# Antibody Fv design against a Vagococcus lutrae resolvase HTH domain-containing protein

The target is a resolvase HTH domain-containing protein from Vagococcus lutrae, and the sequence used may be just one domain of it. The site combines a largely hydrophobic helical face, an acidic loop and a short strand.

Target sequence: MKFYINTELDLKQTYTICTEFLSLSEDDSDFIQLGVLNTVDHLEQLLRYLASETVLMCYDYASLQLTLSEFKVCYEFLKDHHITLQFLKDCPTFISHTIKLCEIDTAILSQRVKKGLVATREKGTVIGRPAVSPQTQMEIRKLHQNRLTLREIATRCGVSLGTVCKYIKKGD

Starting Fv: VH: EVQLQQSGPELVKPGASVKISCKASGYNFTLALMHWVKQSHGKSLEWVGYTLALVGMIGYNQKFKSKATLTLDNSSRTAYMELRSLTSEDSAVYYCVRKSIFFGYPRPYYWGQGTTLTVSS VL: DIKMTQSPSSMYASLGERVTITCKASQGIYKLFSWFQQKPGKSPKTLIYRISTLADGVPSRFSGSGSGQDYSLTISSLEYEDMGIYYCLQSKGGLLTFGAGTKLELK

Backbone model:
Amino acid sequence: MKFYINTELDLKQTYTICTEFLSLSEDDSDFIQLGVLNTVDHLEQLLRYLASETVLMCYDYASLQLTLSEFKVCYEFLKDHHITLQFLKDCPTFISHTIKLCEIDTAILSQRVKKGLVATREKGTVIGRPAVSPQTQMEIRKLHQNRLTLREIATRCGVSLGTVCKYIKKGD
Amino acid sequence: EVQLQQSGPELVKPGASVKISCKASGYNFTLALMHWVKQSHGKSLEWVGYTLALVGMIGYNQKFKSKATLTLDNSSRTAYMELRSLTSEDSAVYYCVRKSIFFGYPRPYYWGQGTTLTVSS
Amino acid sequence: DIKMTQSPSSMYASLGERVTITCKASQGIYKLFSWFQQKPGKSPKTLIYRISTLADGVPSRFSGSGSGQDYSLTISSLEYEDMGIYYCLQSKGGLLTFGAGTKLELK
């Protein structure tokens, strides 16, 4: 088990957390002190301290200083690397409820965007062409770097020649 | 490599106070427990207390709470132990002992060279 | 408070002999358990930490084992440089408790 301490906490909060984590240490009292786990750099640094199947102990949800969407990303990252997240001061079901709340919020925002697009089209506002997916944009750039012709790229990616030209300029 | 350098031997009179220092190098001073240990000649080791520089945390053995004051100076990477109202019972070798509690792997304890304290009338 | 009972308090052993030193805790303890060697006029040196992990530069003739309340240090074949005092140590919540020590002398 490893204990996470957020560098953005004030001294009084950090003192309380260190005191309780020391009292709970059963193996080695090694603490991991990192910044907020909302950047790729910090998430990758965290993995350097952890073996697969490690339990990562956090004090409470608030001490992570993550938004709900950031928490979902962090949780999924840890799960994908076989790290079990636990909280000392929060309910065992708190994680699953937090993930469900994030999913509900995402679904509501998605519906509001769809309704906004429909209302805009009914008012005669010209909406640009649907955005090409990030995966397709990357594929266009990759095939261009591999020296395929623009016509070959358009055919393989299922897009127009104009779209291929747009994204080779945008990505370079 | 972790290195702990303690202040030199002390010869003091009963009733005086003494301040023993322990300077750390070769690791992050704030991310380790610094323990103090008393060794009386011919006797087992006694734990005095610890400091953790990261948060200014201090823990004492209850036996030494009225005798010792532990402090630290992050800028000089130095831990201090002050012993007050000295008696002949305080004559001993005192060690600083470092234990890392950060950076993912179990670490051994590292011992300073010791500071001999002689309290004589 | 946890008490560590170390046995024996002193012993004599011959070169090449297998030596075992024990520590018994007054209650079950965690994995933060170490063995130290102190030679005359020197500070203690860590031999073993986390019950069985050898510290850097410690010869492989030293080994540690144990769980719950019962822990041991073994020297498989005693050498002249192994003379000195051996101590066990446990840590819980940052608080340290030492055994009384075992003086190992050449027979």

All structures and effects described here are computed, and none rests on a binding measurement. Binder residues carry a VH or VL prefix and are numbered sequentially along each chain, not by an antibody scheme. Residues without a prefix belong to the target.

In the starting model, VH V55 and VH M57 of CDR-H2 cover the helix from L11 to L22. CDR-H3 lies against F31, Q33 and Y49, and VH K99 forms a salt bridge with D28. The light chain meets the acidic run E26, D27 and D28, where VL R50 pairs with D27. Each design is compared with the baseline, meaning the best design up to that point.

Design 1. The mutation is VL G93K in CDR-L3, where the glycine only grazes L22 and S23 at the end of the helix. Basically, it pushes predicted binding downward. The variant has no reliable pose, so the lysine's contacts are unknown. A long, charged side chain may be hard to fit beside L22, or the loop may need the backbone freedom of glycine.

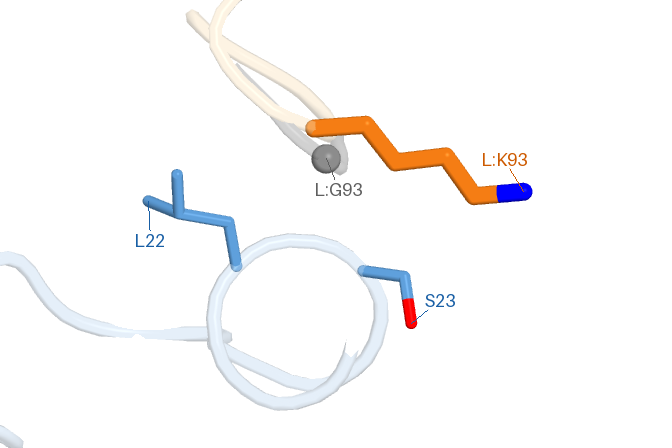
VL G93K near target L22 and S23, with the old side chain in gray, the new one in orange and target residues in blue. Only one of the repeated predictions is pictured each time, with dashes for its possible hydrogen bonds; only those that persist from model to model count as bonds in the text.

Design 2. A change is made to CDR-H3: VH F103S, replacing a ring that rests against Y49. The predicted outcome for binding is a decline. The model cannot place this variant with confidence. Serine plausibly gives up the aromatic packing while being too short to offer much in return.

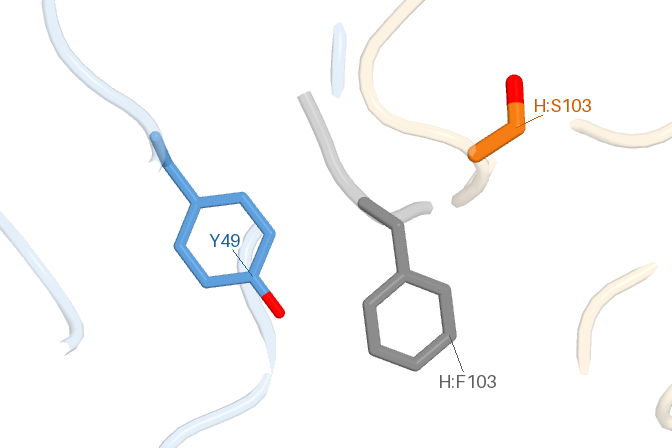
VH F103S shown with target Y49.

Design 3. VH F103N replaces the same ring on Y49 with a small amide. It seems that this mutation, when placed in the baseline, is favorable to predicted binding. VH N103 still touches Y49, and it also packs against I32 and Q33, makes a main-chain hydrogen bond with F31 and hydrogen-bonds to the backbone of Q33. Elsewhere, VH Y50 reaches L22, VL K31 forms a salt bridge with D27, and the backbone of VH G104 trades its hydrogen bond with K2 for one with S29. Asparagine is well suited to exposed backbone groups, and it may help CDR-H3 settle along the strand. VH F103N is carried forward in the new baseline.

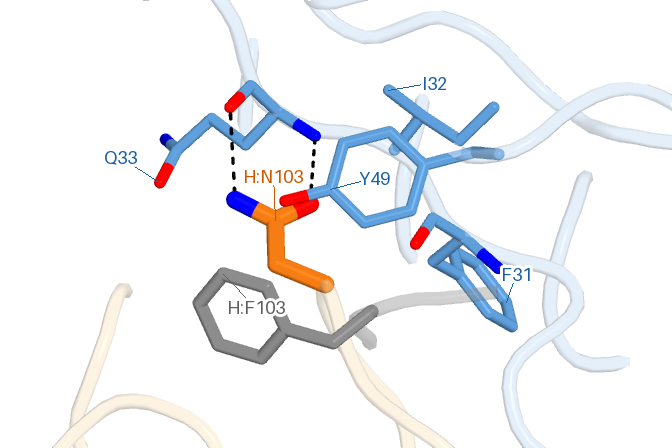
VH F103N shown with target F31, I32, Q33 and Y49.

Design 4. VH P106A alters a CDR-H3 proline that packs against D28. Basically, the mutation moves computed binding downward. The alanine makes no lasting contact with the target, and the backbone hydrogen bonds from VH G104 to S29 and from VL K31 to E26 disappear. Proline restricts the main chain, so it probably helps shape CDR-H3 against the acidic loop as well as touching it. The baseline keeps the proline.

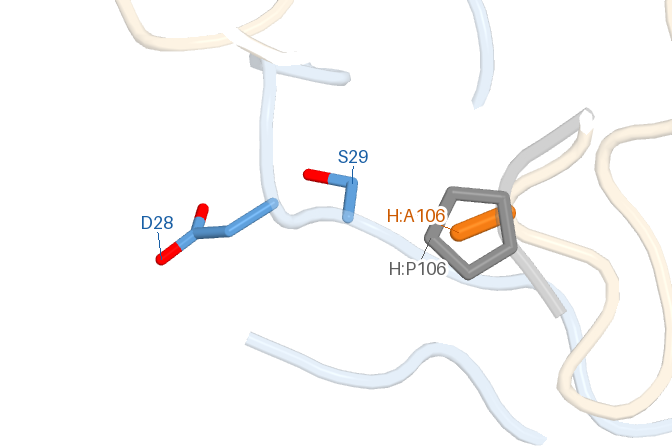
VH P106A shown with target D28 and S29.

Design 5. A change is made to the binder: VH N103E, at the asparagine that hydrogen-bonds to the backbones of F31 and Q33 and packs on I32, Q33 and Y49. The predicted outcome is essentially no change in binding. The glutamate only brushes F31 and Y49. Packing is lost between VH Y50 and L22 and between VH P106 and D28, as is the VH G104 bond to S29. In exchange, VH K99 packs on D28, VH F102 on C18 and VH Y105 on Y49. These gains may offset the losses, which suggests that the asparagine's hydrogen bonds are only one workable arrangement. The baseline retains VH N103.

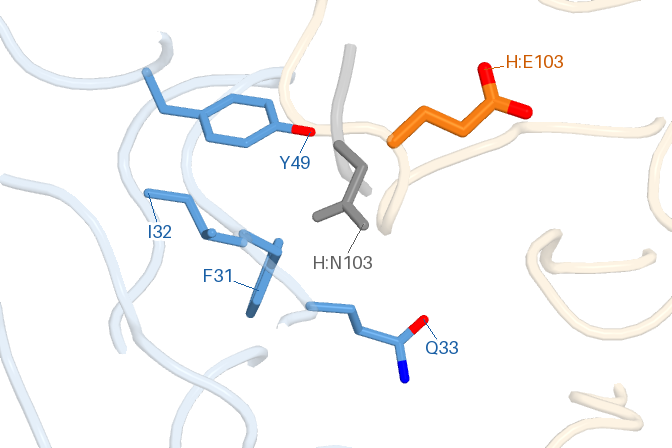
VH N103E shown with target F31, I32, Q33 and Y49.

Design 6. VH M57Q changes the CDR-H2 methionine that lies on Y15 and T19 of the helix. It seems that this mutation is strongly unfavorable to predicted binding. No dependable pose emerges. Glutamine is about as long as methionine, so the likely trouble is a polar amide on a surface that prefers a nonpolar partner.

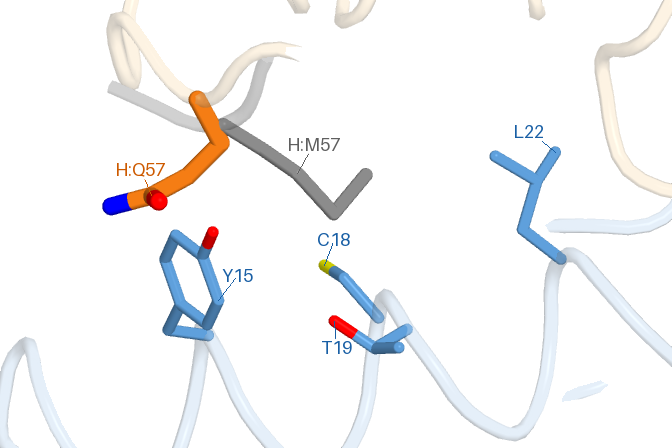
VH M57Q laid onto the baseline pose, with target Y15, C18, T19 and L22.

Design 7. VH M57W puts a large aromatic side chain in place of the same methionine on Y15 and T19. Basically, it pushes predicted binding far downward. This variant also lacks a trustworthy pose. Hydrophobicity alone is apparently not enough, as a rigid indole may fail to follow the helix surface the way a slim, flexible chain can. VH M57 stays.

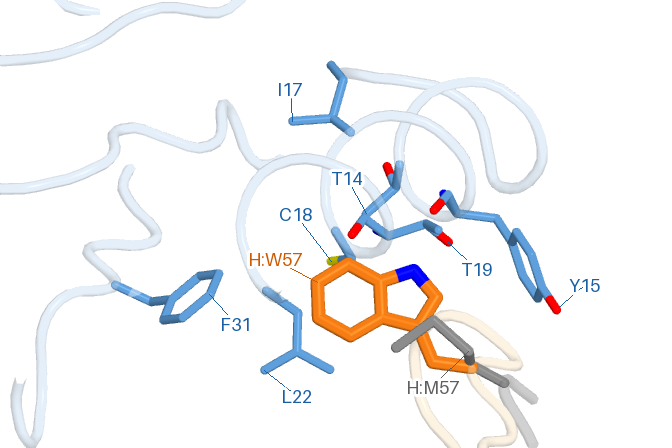
VH M57W laid onto the baseline pose, with target T14, Y15, I17, C18, T19, L22 and F31.

Design 8. A change is made in CDR-H3: VH I101Y, at an isoleucine that has only light contact with L22, S29, D30 and F31 in the baseline. The computed outcome for binding is a steep decline. The model finds no convincing placement for the complex. Tyrosine could be too bulky for the space between helix and loop, though the isoleucine's sparse contacts do not account for so large an effect.

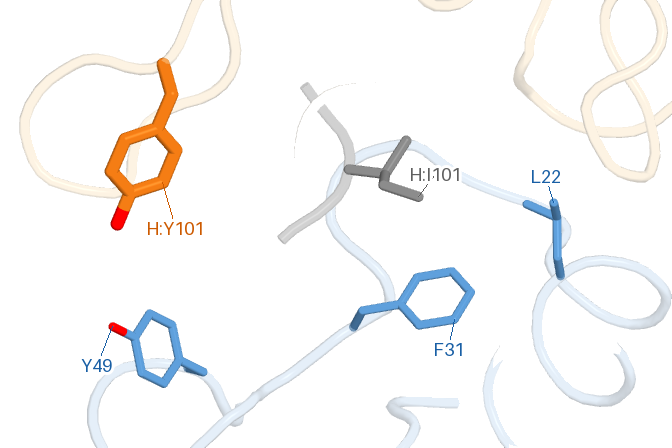
VH I101Y laid onto the baseline pose, with target L22, F31 and Y49.

Design 9. VH F102I replaces the CDR-H3 phenylalanine that packs against I5, F31 and Q33. In the baseline, this mutation seems highly unfavorable to predicted binding. The pose becomes too uncertain to read contacts from. Isoleucine is still hydrophobic, but it is shorter and branched, and it probably cannot cover the same patch as a flat ring.

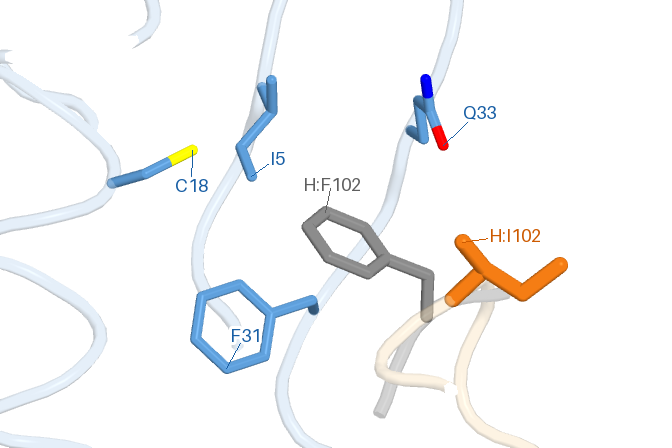
VH F102I shown with target I5, C18, F31 and Q33.

Design 10. VH I101V trims one carbon from the isoleucine that sits loosely by L22, S29, D30 and F31. Basically, the mutation sends expected binding sharply downward. No reliable pose is obtained. Since a smaller residue fails as well as a larger one, crowding cannot be the whole explanation at this position.

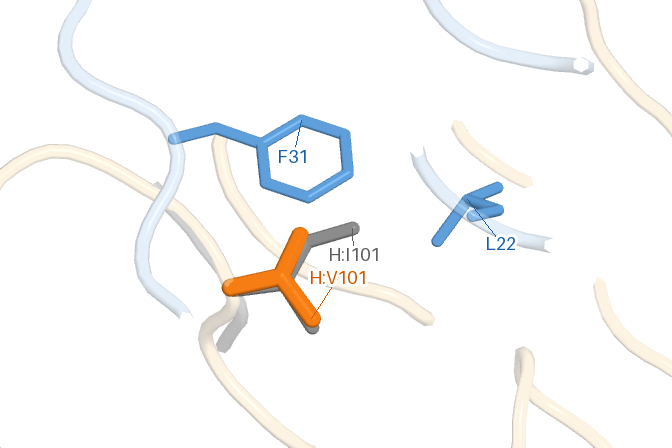
VH I101V shown with target L22 and F31.

Design 11. A change is made to the binder: VH I101L, which keeps the size of the residue skimming L22, S29, D30 and F31 but moves its branch point. The predicted outcome for binding is a large decline. The leucine packs on F31, yet the VH G104 hydrogen bond to S29 and the VL K31 salt bridge with D27 are both lost. Taken with tyrosine and valine, this suggests that the exact shape of isoleucine matters, perhaps in setting the conformation of CDR-H3. VH I101 remains in the baseline.

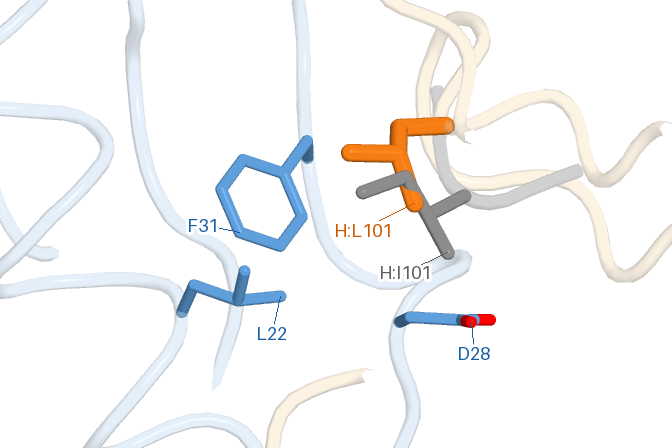
VH I101L shown with target L22, D28 and F31.

Design 12. VL L32K changes a CDR-L1 leucine that packs against D27 and D28. It seems that this mutation, when placed in the baseline, is favorable to predicted binding. The lysine hydrogen-bonds to S25 and lies along S25, E26 and D27, and the whole pose shifts. VH I101 gains a main-chain hydrogen bond with I32, VH F102 moves from I5 and F31 onto C18 and I32, and VH Y50 leaves L22. A positive, hydrogen-bonding side chain should suit this acidic loop better than leucine, although the lysine forms no salt bridge in the model. Some of the benefit may come from the repositioned CDR-H3. VL L32K joins VH F103N in the baseline.

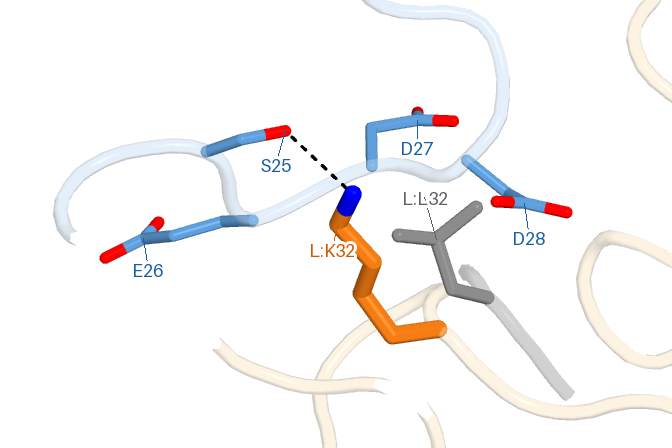
VL L32K shown with target S25, E26, D27 and D28.

Design 13. VH V55I adds a carbon to the CDR-H2 valine that sits on T14 and Y15. Basically, it pushes modelled binding downward. The isoleucine packs on L11, T14 and C18 but no longer on Y15. The extra bulk may change how the loop sits on the helix, though the contacts alone do not clearly explain the decline. The valine is kept.

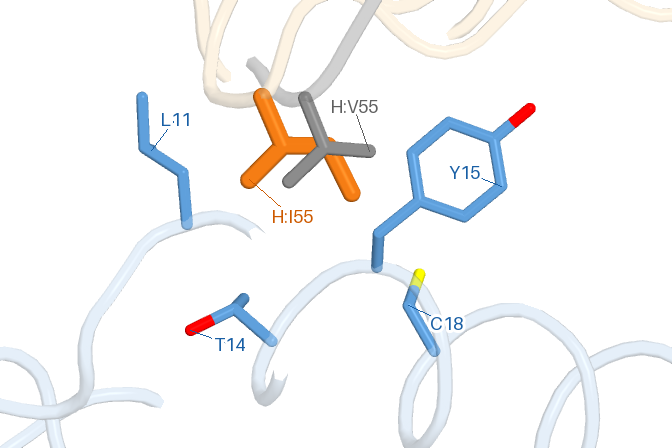
VH V55I shown with target L11, T14, Y15 and C18.

Design 14. A change is made to CDR-H3: VH F102W, enlarging the ring that now packs on C18, I32 and L34. The predicted outcome for binding is a severe decline. The variant cannot be positioned with any confidence. The indole is probably too large for this spot between helix and strand. As isoleucine also failed here in the earlier pose, the position appears to need both the size and the shape of phenylalanine.

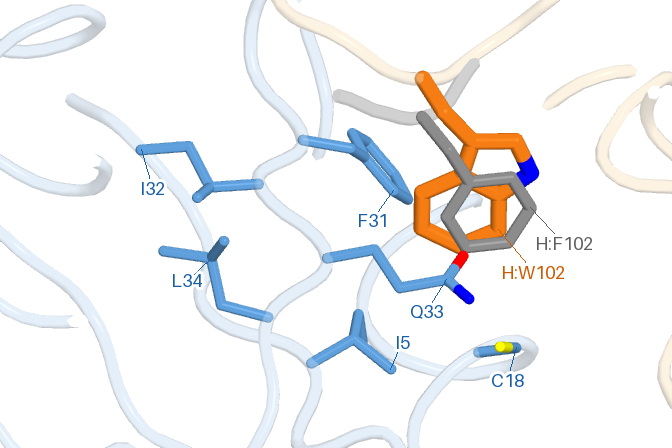
VH F102W shown with target I5, C18, F31, I32, Q33 and L34.

The best design overall is design 12, which carries VH F103N and VL L32K. It is predicted to bind far better than the starting Fv, and its modelled interface is moderately confident.

Final Fv: VH: EVQLQQSGPELVKPGASVKISCKASGYNFTLALMHWVKQSHGKSLEWVGYTLALVGMIGYNQKFKSKATLTLDNSSRTAYMELRSLTSEDSAVYYCVRKSIFNGYPRPYYWGQGTTLTVSS VL: DIKMTQSPSSMYASLGERVTITCKASQGIYKKFSWFQQKPGKSPKTLIYRISTLADGVPSRFSGSGSGQDYSLTISSLEYEDMGIYYCLQSKGGLLTFGAGTKLELK

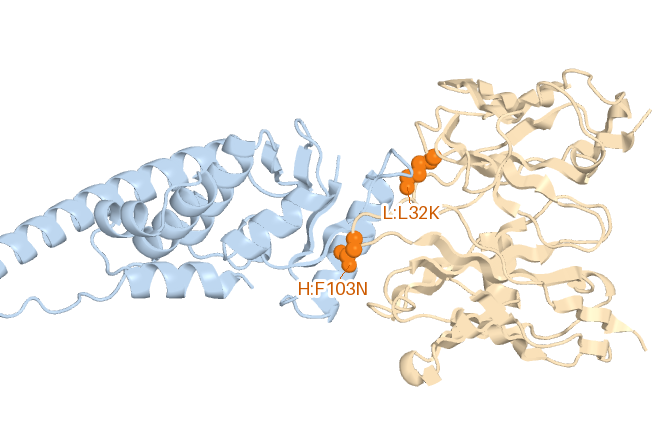
The whole final complex, with the target in pale blue, the binder in pale orange and the side chains that differ from the start as orange spheres.

On the helix, the predictions favor modest, nonpolar side chains: VH V55 on T14 and Y15, and VH M57 on Y15, C18 and T19. Between helix and strand they favor phenylalanine at VH 102, packed on C18, I32 and L34, with VH L54 also touching L34.

Along the strand, the predictions favor a CDR-H3 that can hydrogen-bond to the target's main chain. VH I101 and VH N103 both pair with the backbone of I32, and VH N103 also bonds to Q33 and the backbone of L34. Position VH 101 accepts none of the alternatives tried. VH 103 is more forgiving, with glutamate about level with asparagine before the pose shift, but serine does poorly.

At the acidic loop, the predictions favor basic, hydrogen-bonding residues. VH K99 pairs with D28, VL R50 pairs with D27 and bonds to S29, and VL K32 bonds to S25. VL K31 adds main-chain bonds to E26 and D28, while VL Y30 packs on E26.

The mutations to avoid, by these predictions, are extra bulk at VH 55, a polar amide or a large ring at VH 57, and even conservative swaps at VH 101 and VH 102. Alanine in place of VH P106 and lysine in place of VL G93 are also disfavored, so the preference for positive charge appears to be local to the acidic loop.